The starting design is a 64-residue minibinder, and how it sits on its target, an archaeal universal stress protein, is uncertain: the modelling cannot settle on a placement. All structures here, and every gain or loss in binding, come from computation and have not been checked by experiment.

Target sequence: MGKDVIEKVLVALDGSVGSIKALYMGVKLAKSLGSELKYVYIAPMNDIYQYDLVGEAQFEETLKSFKEEGRNLRELLSERGKRALEIANTSIKESGVVAEEIVRIGNNSEEIVKAAREIGTDIIIIGVNLPNPAFKNSTAQEVVESSPCSVLVVAPTWSTFISK

Starting binder: AILRLRFPSGQEVDIDLPPEPGEPGEIDLVLVLPRGPDGRRRITRPRVYPDRPDETVTIEHSPN

Folding the sequences together gives this model.
């Protein structure tokens, strides 16, 4: 399929200004192309508030319990993570686009690429924070190196999204 | 400013990049295509200035 058609768009969120701009672009692409839109939030284990001091074995047992009970991983997120998803939910509702929310826990770049492969994503949209160069030593650079599909990297140089 | 993405299907998508008061700036975008048959990725980095509302910057999204 040479990927002449963009049917599936995946936006990676981390709650930063860059990720909000990435979601804006994802919405525009999905609306214009009639594409499926999904956004994913990857929480590192140390960013999960209630488990920041817990060992790997206990964390794995908690994940197993959530899976067995059918619980949403969103419950494990820190307030930072929950706020990031709330901002995304608001933006999606205001746009009128239907989008699927995905929550994963683990290494940022690895989980983003894994999700893209599992979904069959045609383009990943990911934000990166300054300084220049925009994606050196970043999650975005790691995603670009491993991605099975096109990656649109968005640096938030717009004044409203630059930390003042 | 308007960022125009062109896809191999011939479809174009225009994305409004709204102007921001007090801080005009360059948007740093990088579009990276998957590796082509030669093992290389094509990278496009346009310079877009959102405080220029009549400006359209075009990027080709052309995997090969």
């Amino acid at each position: 399929m040479g990927k002449d058609v963009i049917e599936k768009v995946l936006v990676a969120l981390d709650g930063s200004v860059g990720s909000i701009k990435a979601l804006y672009m994802g919405v525009k692409l999905a609306k214009s192309l009639g594409s499926e839109l999904k956004y994913v939030y990857i929480a590192p284990m140390n960013d999960i508030y209630q488990y920041d001091l817990v060992g790997e074995a206990q964390f794995e047992e908690t994940l197993k319990s959530f899976k067995e009970e059918g619980r949403n991983l969103r419950e494990l997120l820190s307030e930072r993570g929950k706020r990031a998803l709330e901002i995304a939910n608001t933006s999606i509702k205001e746009s009128g686009v239907v989008a699927e929310e995905i929550v994963r826990i683990g290494n940022n770049s690895e989980e983003i690429v894994k999700a893209a492969r599992e979904i069959g994503t045609d383009i990943i949209i990911i934000g990166v924070n300054l300084p220049n160069p925009a994606f050196k030593n970043s999650t975005a650079q790691e995603v670009v190196e491993s991605s099975p599909c096109s990656v649109l990297v968005v640096a938030p140089t717009w004044s409203t999204f630059i930390s003042k | 400013a308007i960022l125009r993405l062109r896809f191999p299907s011939g479809q174009e998508v225009d994305i409004d990049l709204p102007p921001e008061p007090g801080e005009p700036g360059e948007i740093d975008l990088v579009l990276v295509l998957p590796r082509g048959p030669d093992g290389r990725r094509r990278i496009t980095r346009p310079r877009v200035y959102p405080d220029r509302p009549d400006e359209t910057v075009t990027i080709e999204h052309s995997p090969n």

This design is the first baseline. Each trial replaces binder residues in the current baseline and is compared with it.

What does Glu20His do in a binder loop? Result: The modelled interaction is essentially unchanged, and the baseline stays. The binder has no reliable placement with either residue, so there are no contacts to interpret.

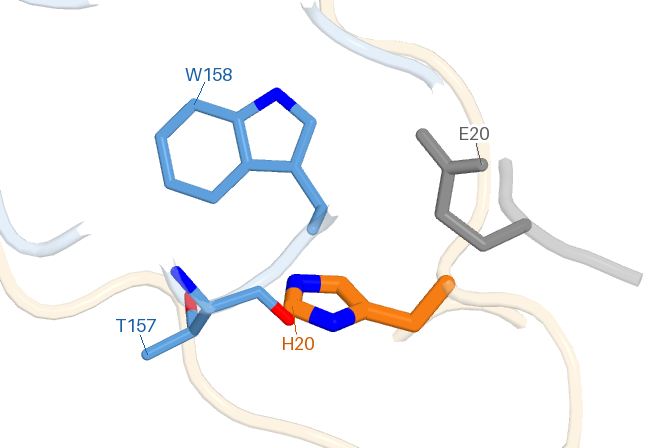
Glu20His near target Thr157 and Trp158, with the old binder overlaid on the new pose, the old side chain in gray, the new in orange and target residues in blue. In every panel, a dashed line is a polar contact in that particular model; the discussion ignores those that don't recur across predictions.

How does His61Met fare in the binder's fifth strand? Result: The modelled interaction gets stronger, and Met61 joins the baseline. The binder now takes up a definite position, with the flexible, nonpolar methionine brushing target Ile123 and Ser150. Such light contact hardly explains the gain.

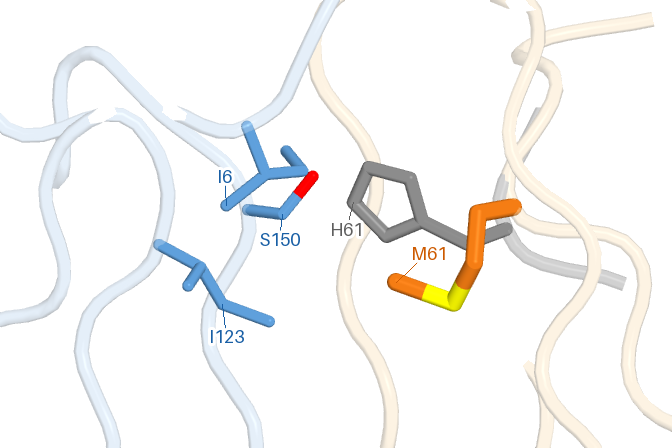
His61Met with target Ile6, Ile123 and Ser150.

What happens with Gln11Phe in the second strand? Result: The modelled interaction holds about level, so Gln11 stays. The glutamine rests against target Leu33, whereas the larger ring finds no lasting partner. Contacts elsewhere are traded: binder Glu23 gains a salt bridge to target Lys21, for example, while binder Val13 leaves target Leu29.

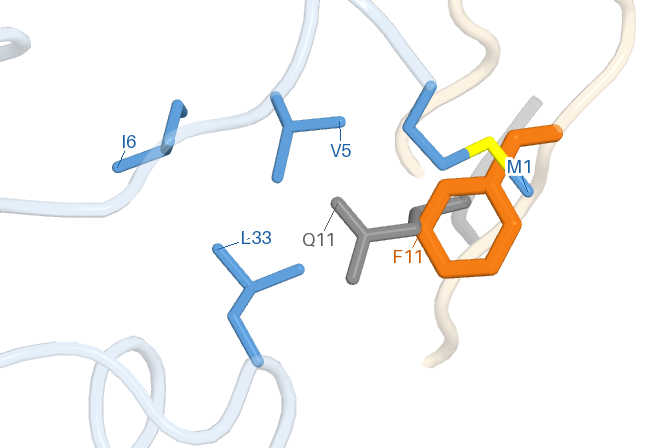
Gln11Phe with target Met1, Val5, Ile6 and Leu33.

Does Gly36Ser, in a loop, make a difference? Result: It strengthens the modelled interaction and is carried forward. Neither residue keeps in contact with the target. Serine allows fewer backbone shapes than glycine and might steady the loop, but that is an inference.

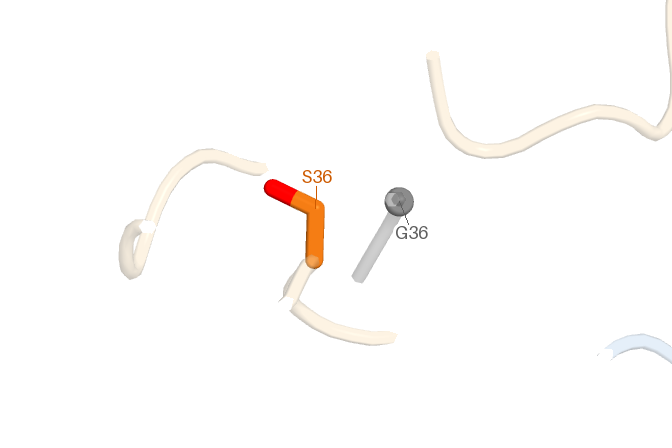
Gly36Ser, with no target residue close enough to show.

What about Asp16Glu in the second strand together with Glu20Asp in the following loop? Result: The modelled interaction gets weaker, and neither is kept. Position 16 goes from grazing target Lys28 to a backbone hydrogen bond with target Tyr24. Position 20 gives up a light touch on that tyrosine for a salt bridge with target Lys21. Meanwhile binder Ile15 loses target Leu29. That lost nonpolar contact may outweigh the new polar ones, though this trial cannot separate the two replacements.

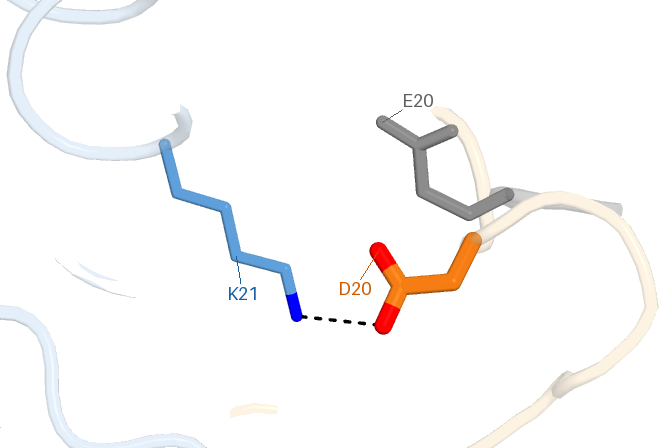
Glu20Asp beside target Lys21, with the old binder overlaid on the new pose.

How does the binder respond to Met61His, which restores the starting residue? Result: The modelled interaction weakens, so Met61 remains. Methionine only skims target Ile6 and Ser150, while histidine lies against Ser150 and hydrogen-bonds to it. Binder Asp16 also gains a backbone hydrogen bond to target Tyr24. These added contacts leave the decline unexplained.

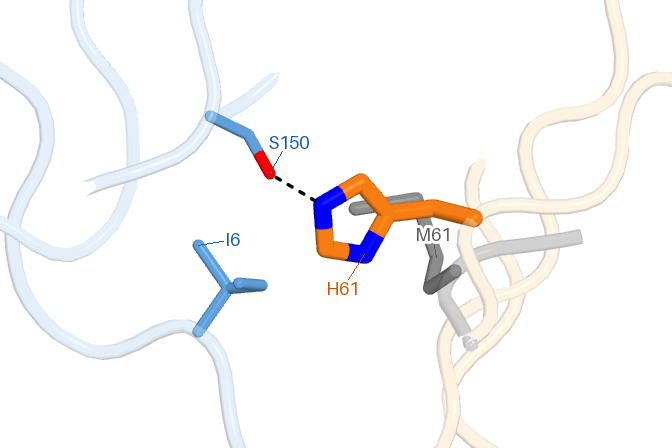
Met61His with target Ile6 and Ser150.

What comes of Pro46Val in the fourth strand? Result: A stronger modelled interaction puts Val46 into the baseline. Neither residue has a persistent target contact. Valine suits a strand and supplies the backbone NH that proline lacks, so the benefit may come through the binder's own fold.

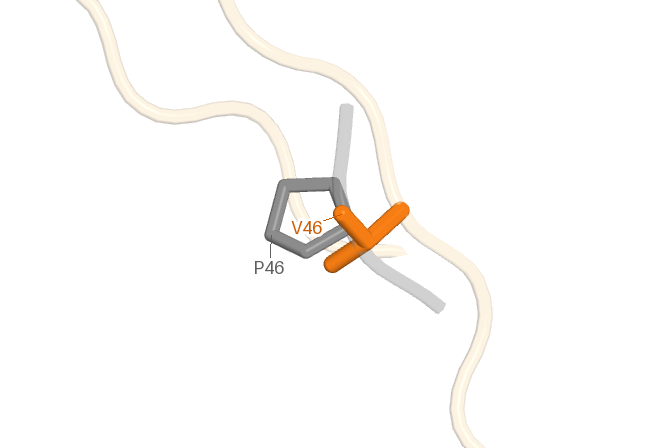
Pro46Val, with no target residue near enough to draw.

Does Ile27Leu, in the third strand, change anything? Result: The modelled interaction is much the same, and Ile27 stays. Isoleucine lightly meets target Val154 and Ala155, while leucine grazes target Met25, Ala155, Pro156 and Thr157. Moving the side chain's branch point seems to exchange one loose fit for another.

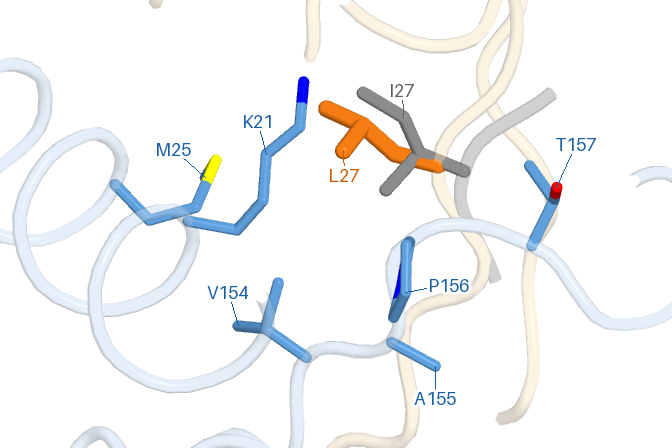
Ile27Leu with target Lys21, Met25 and Val154 through Thr157.

How does Glu20Leu play out in the loop? Result: There is no real change in the modelled interaction, so Glu20 is retained. Leucine settles against target Lys21 and Tyr24, which glutamate only brushes. Lysine's carbon chain and tyrosine's ring can both suit a nonpolar neighbor, but the closer fit brings no apparent benefit here.

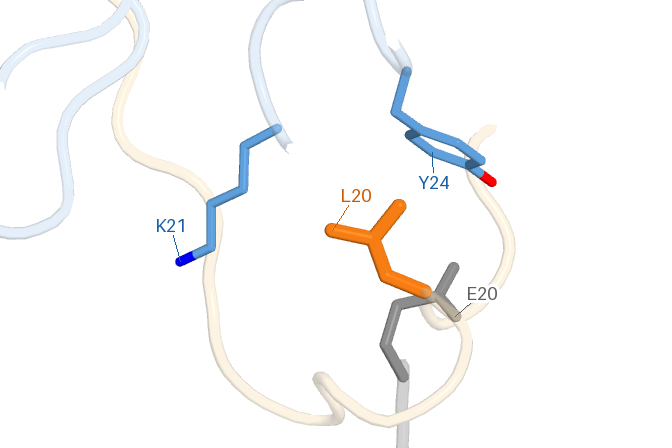
Glu20Leu with target Lys21 and Tyr24.

What follows from pairing Glu26Gln in the third strand with Arg41Lys in a loop? Result: The modelled interaction grows stronger, and both enter the baseline. Glu26 makes only slight contact with target Pro156. Gln26, whose neutral amide can donate as well as accept hydrogen bonds, lies against target Thr157 and forms a hydrogen bond to it, alongside a backbone-to-backbone one.

Arg41 leans on target Val144 and hydrogen-bonds to its backbone, whereas the shorter lysine just reaches Val144 and Glu145. Elsewhere, binder Val13 and Ile27 gain target Leu29 and Pro156 respectively, and binder Leu17 loses target Met25. Better strand pairing is a plausible cause of the gain, but neither replacement is tested alone.

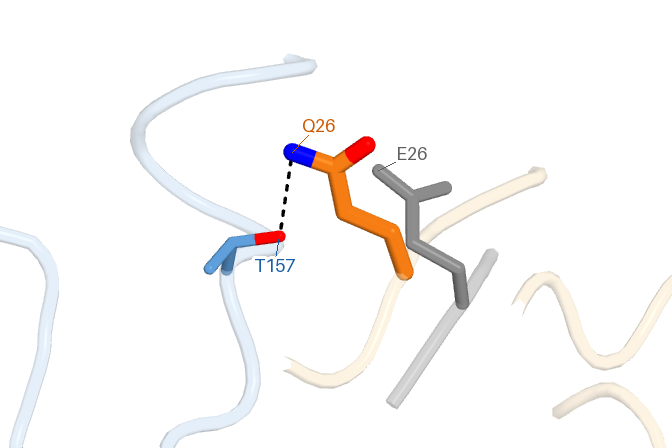
Glu26Gln with target Thr157.

What is the effect of Leu29Pro in the binder's third strand? Result: The modelled interaction becomes far weaker, and the binder keeps its leucine. That side chain nestles against target Met25 and Val154, bridging a helix and a strand. With proline, the binder no longer has a dependable placement. Proline probably both removes this hydrophobic anchor and distorts the strand that carries it.

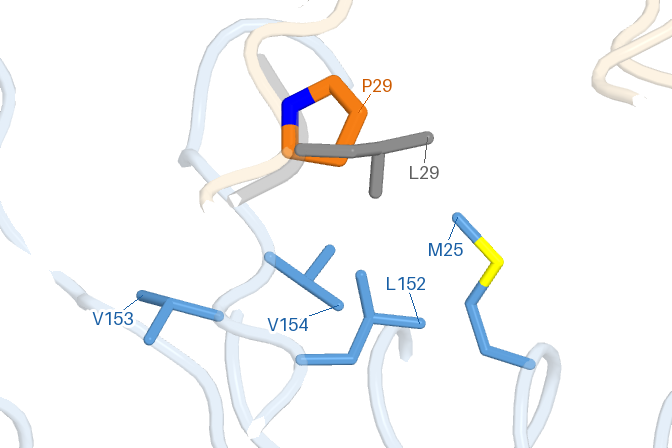
Leu29Pro with target Met25, Leu152, Val153 and Val154.

What does Asp16Glu do on its own? Result: The modelled interaction stays about where it is, and Asp16 remains. Both residues make the backbone hydrogen bond to target Tyr24, so side-chain length seems to matter little, although binder Ile27 loses target Pro156. The earlier paired setback may therefore reflect Glu20Asp or the combination, but the baseline has changed since then.

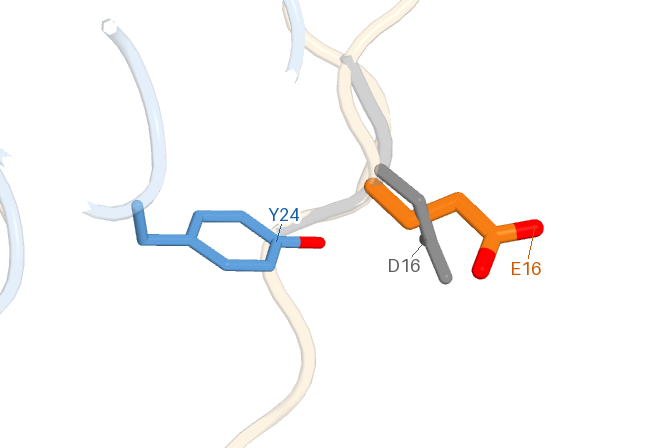
Asp16Glu with target Tyr24.

How does Phe7Tyr fare in the first strand? Result: The modelled interaction gets much weaker, and Phe7 stays. Phenylalanine sits against target Asp4, Ile6, Leu29 and Leu33, while tyrosine contacts only Asp4 and Val5. Binder Val13 also loses target Leu29, and binder Asp16 and Leu17 lose target Tyr24, despite new contacts from binder Ile15 and Leu17 to the same helix. The added hydroxyl likely fits poorly among the nonpolar side chains, displacing the ring.

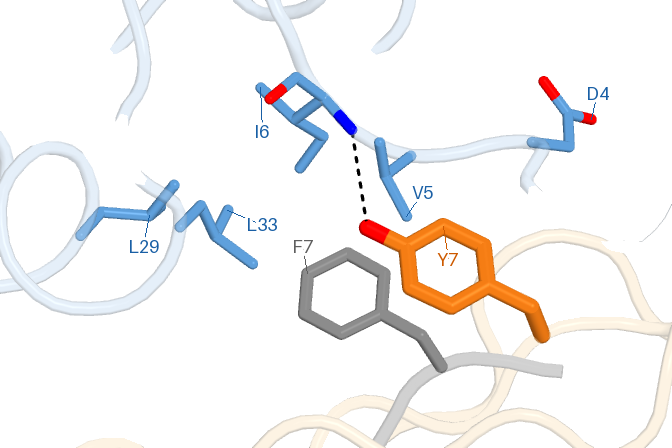
Phe7Tyr with target Asp4, Val5, Ile6, Leu29 and Leu33.

What does Met61His do on the present baseline? Result: Here the modelled interaction gets stronger, and His61 is adopted. Methionine only brushes target Ile6 and Ile123, while histidine rests on Ile6 and hydrogen-bonds to target Ser150. Binder Leu17 regains target Met25, and binder Asn64 adds a hydrogen bond to target Asp4.

The Ser150 bond also forms in the earlier, unfavorable trial, so it cannot explain the reversal. The replacements adopted since then, Pro46Val, Glu26Gln and Arg41Lys, may let this end of the binder sit differently.

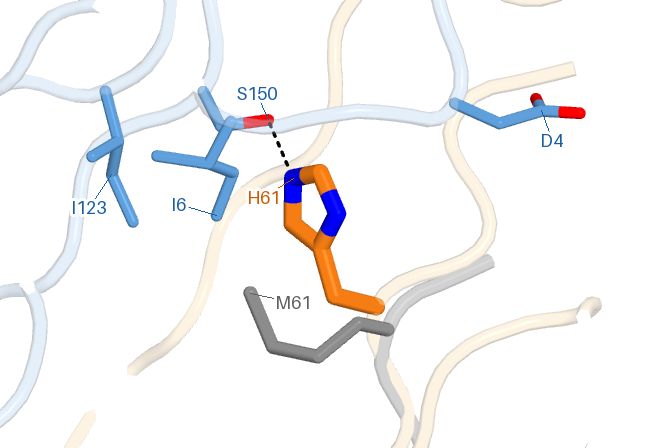
Met61His with target Asp4, Ile6, Ile123 and Ser150.

What happens with Leu31Gln in the third strand? Result: The modelled interaction weakens sharply, so Leu31 is kept. Leucine lies against target Leu152, but glutamine merely grazes target Val151, and the whole binder shifts. Binder Gln26 loses its backbone pairing with target Thr157, while binder Leu17 and Pro24 leave target Met25 and Pro156. New contacts from binder Phe7 and Gln11 do not compensate. A polar amide seems a poor substitute at this hydrophobic site.

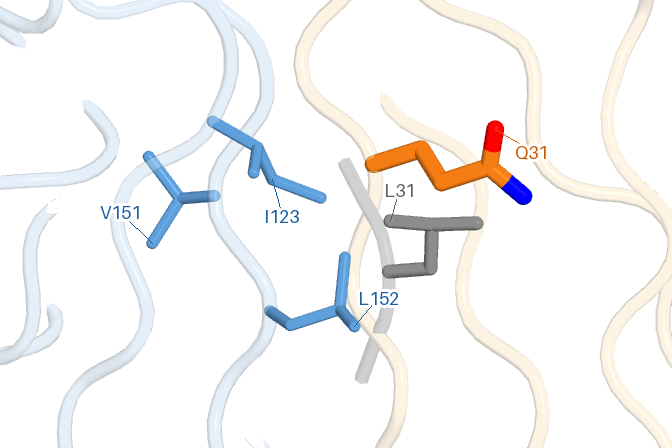
Leu31Gln with target Ile123, Val151 and Leu152.

Does Glu23Gln, in a loop, matter? Result: The modelled interaction is about as strong as before, and Glu23 stays. Removing the charge exchanges a salt bridge with target Lys21 for light contacts with target Val17, Lys21 and Trp158, and binder Leu17 loses target Met25. The salt bridge appears dispensable, as solvent-exposed ones often are.

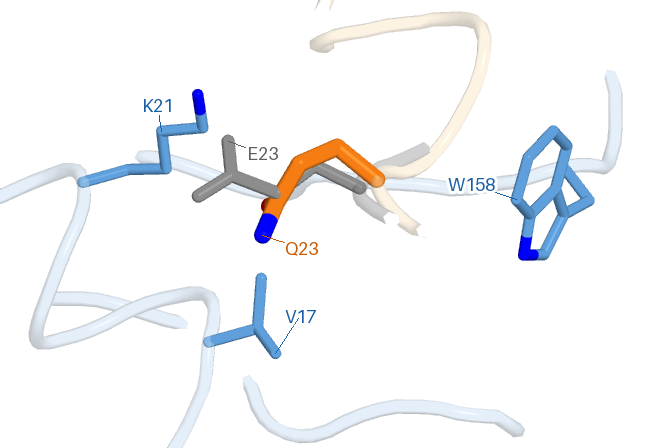
Glu23Gln with target Val17, Lys21 and Trp158.

The best design carries Glu26Gln, Gly36Ser, Arg41Lys and Pro46Val, with position 61 back at histidine. Its modelled interaction is far stronger than the starting design's, and its interface is predicted with confidence.

Best binder: AILRLRFPSGQEVDIDLPPEPGEPGQIDLVLVLPRSPDGRKRITRVRVYPDRPDETVTIEHSPN

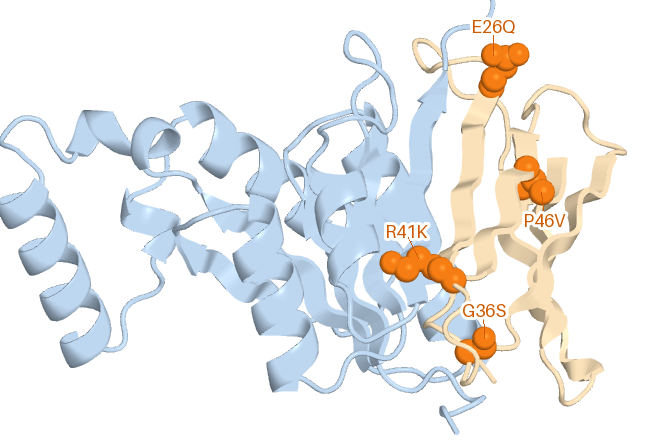
The whole final complex, with the target in pale blue, the binder in pale orange and side chains that differ from the start as orange spheres.

For this target, the predictions favor a binder that pairs one strand with the target's own. Binder Gln26, Asp28, Val30 and Val32 make backbone hydrogen bonds to target Thr157, Ala155, Val153 and Val151, respectively. Between them, the strand wants hydrophobic side chains: binder Leu29 against target Met25 and Val154, and binder Leu31 against target Leu152.

The neighboring target helix, from Tyr24 to Leu33, is covered by nonpolar binder residues Val13, Ile15 and Leu17, with Phe7 reaching target Ile6 and Leu33. Polar residues suit the edges: binder Gln26 at target Thr157, Lys41 at the backbone of target Val144, Asn64 at target Asp4 and, depending on the rest of the sequence, His61 at target Ser150. Away from the interface, the predictions favor Ser36 and Val46, perhaps because they support the fold.

The changes to avoid are proline at binder position 29, a polar amide at 31 and a hydroxyl on the ring at 7. Salt bridges to target Lys21 and extra contact from binder position 20 bring no clear predicted gain, so the paired strand and the hydrophobic side chains around it come first.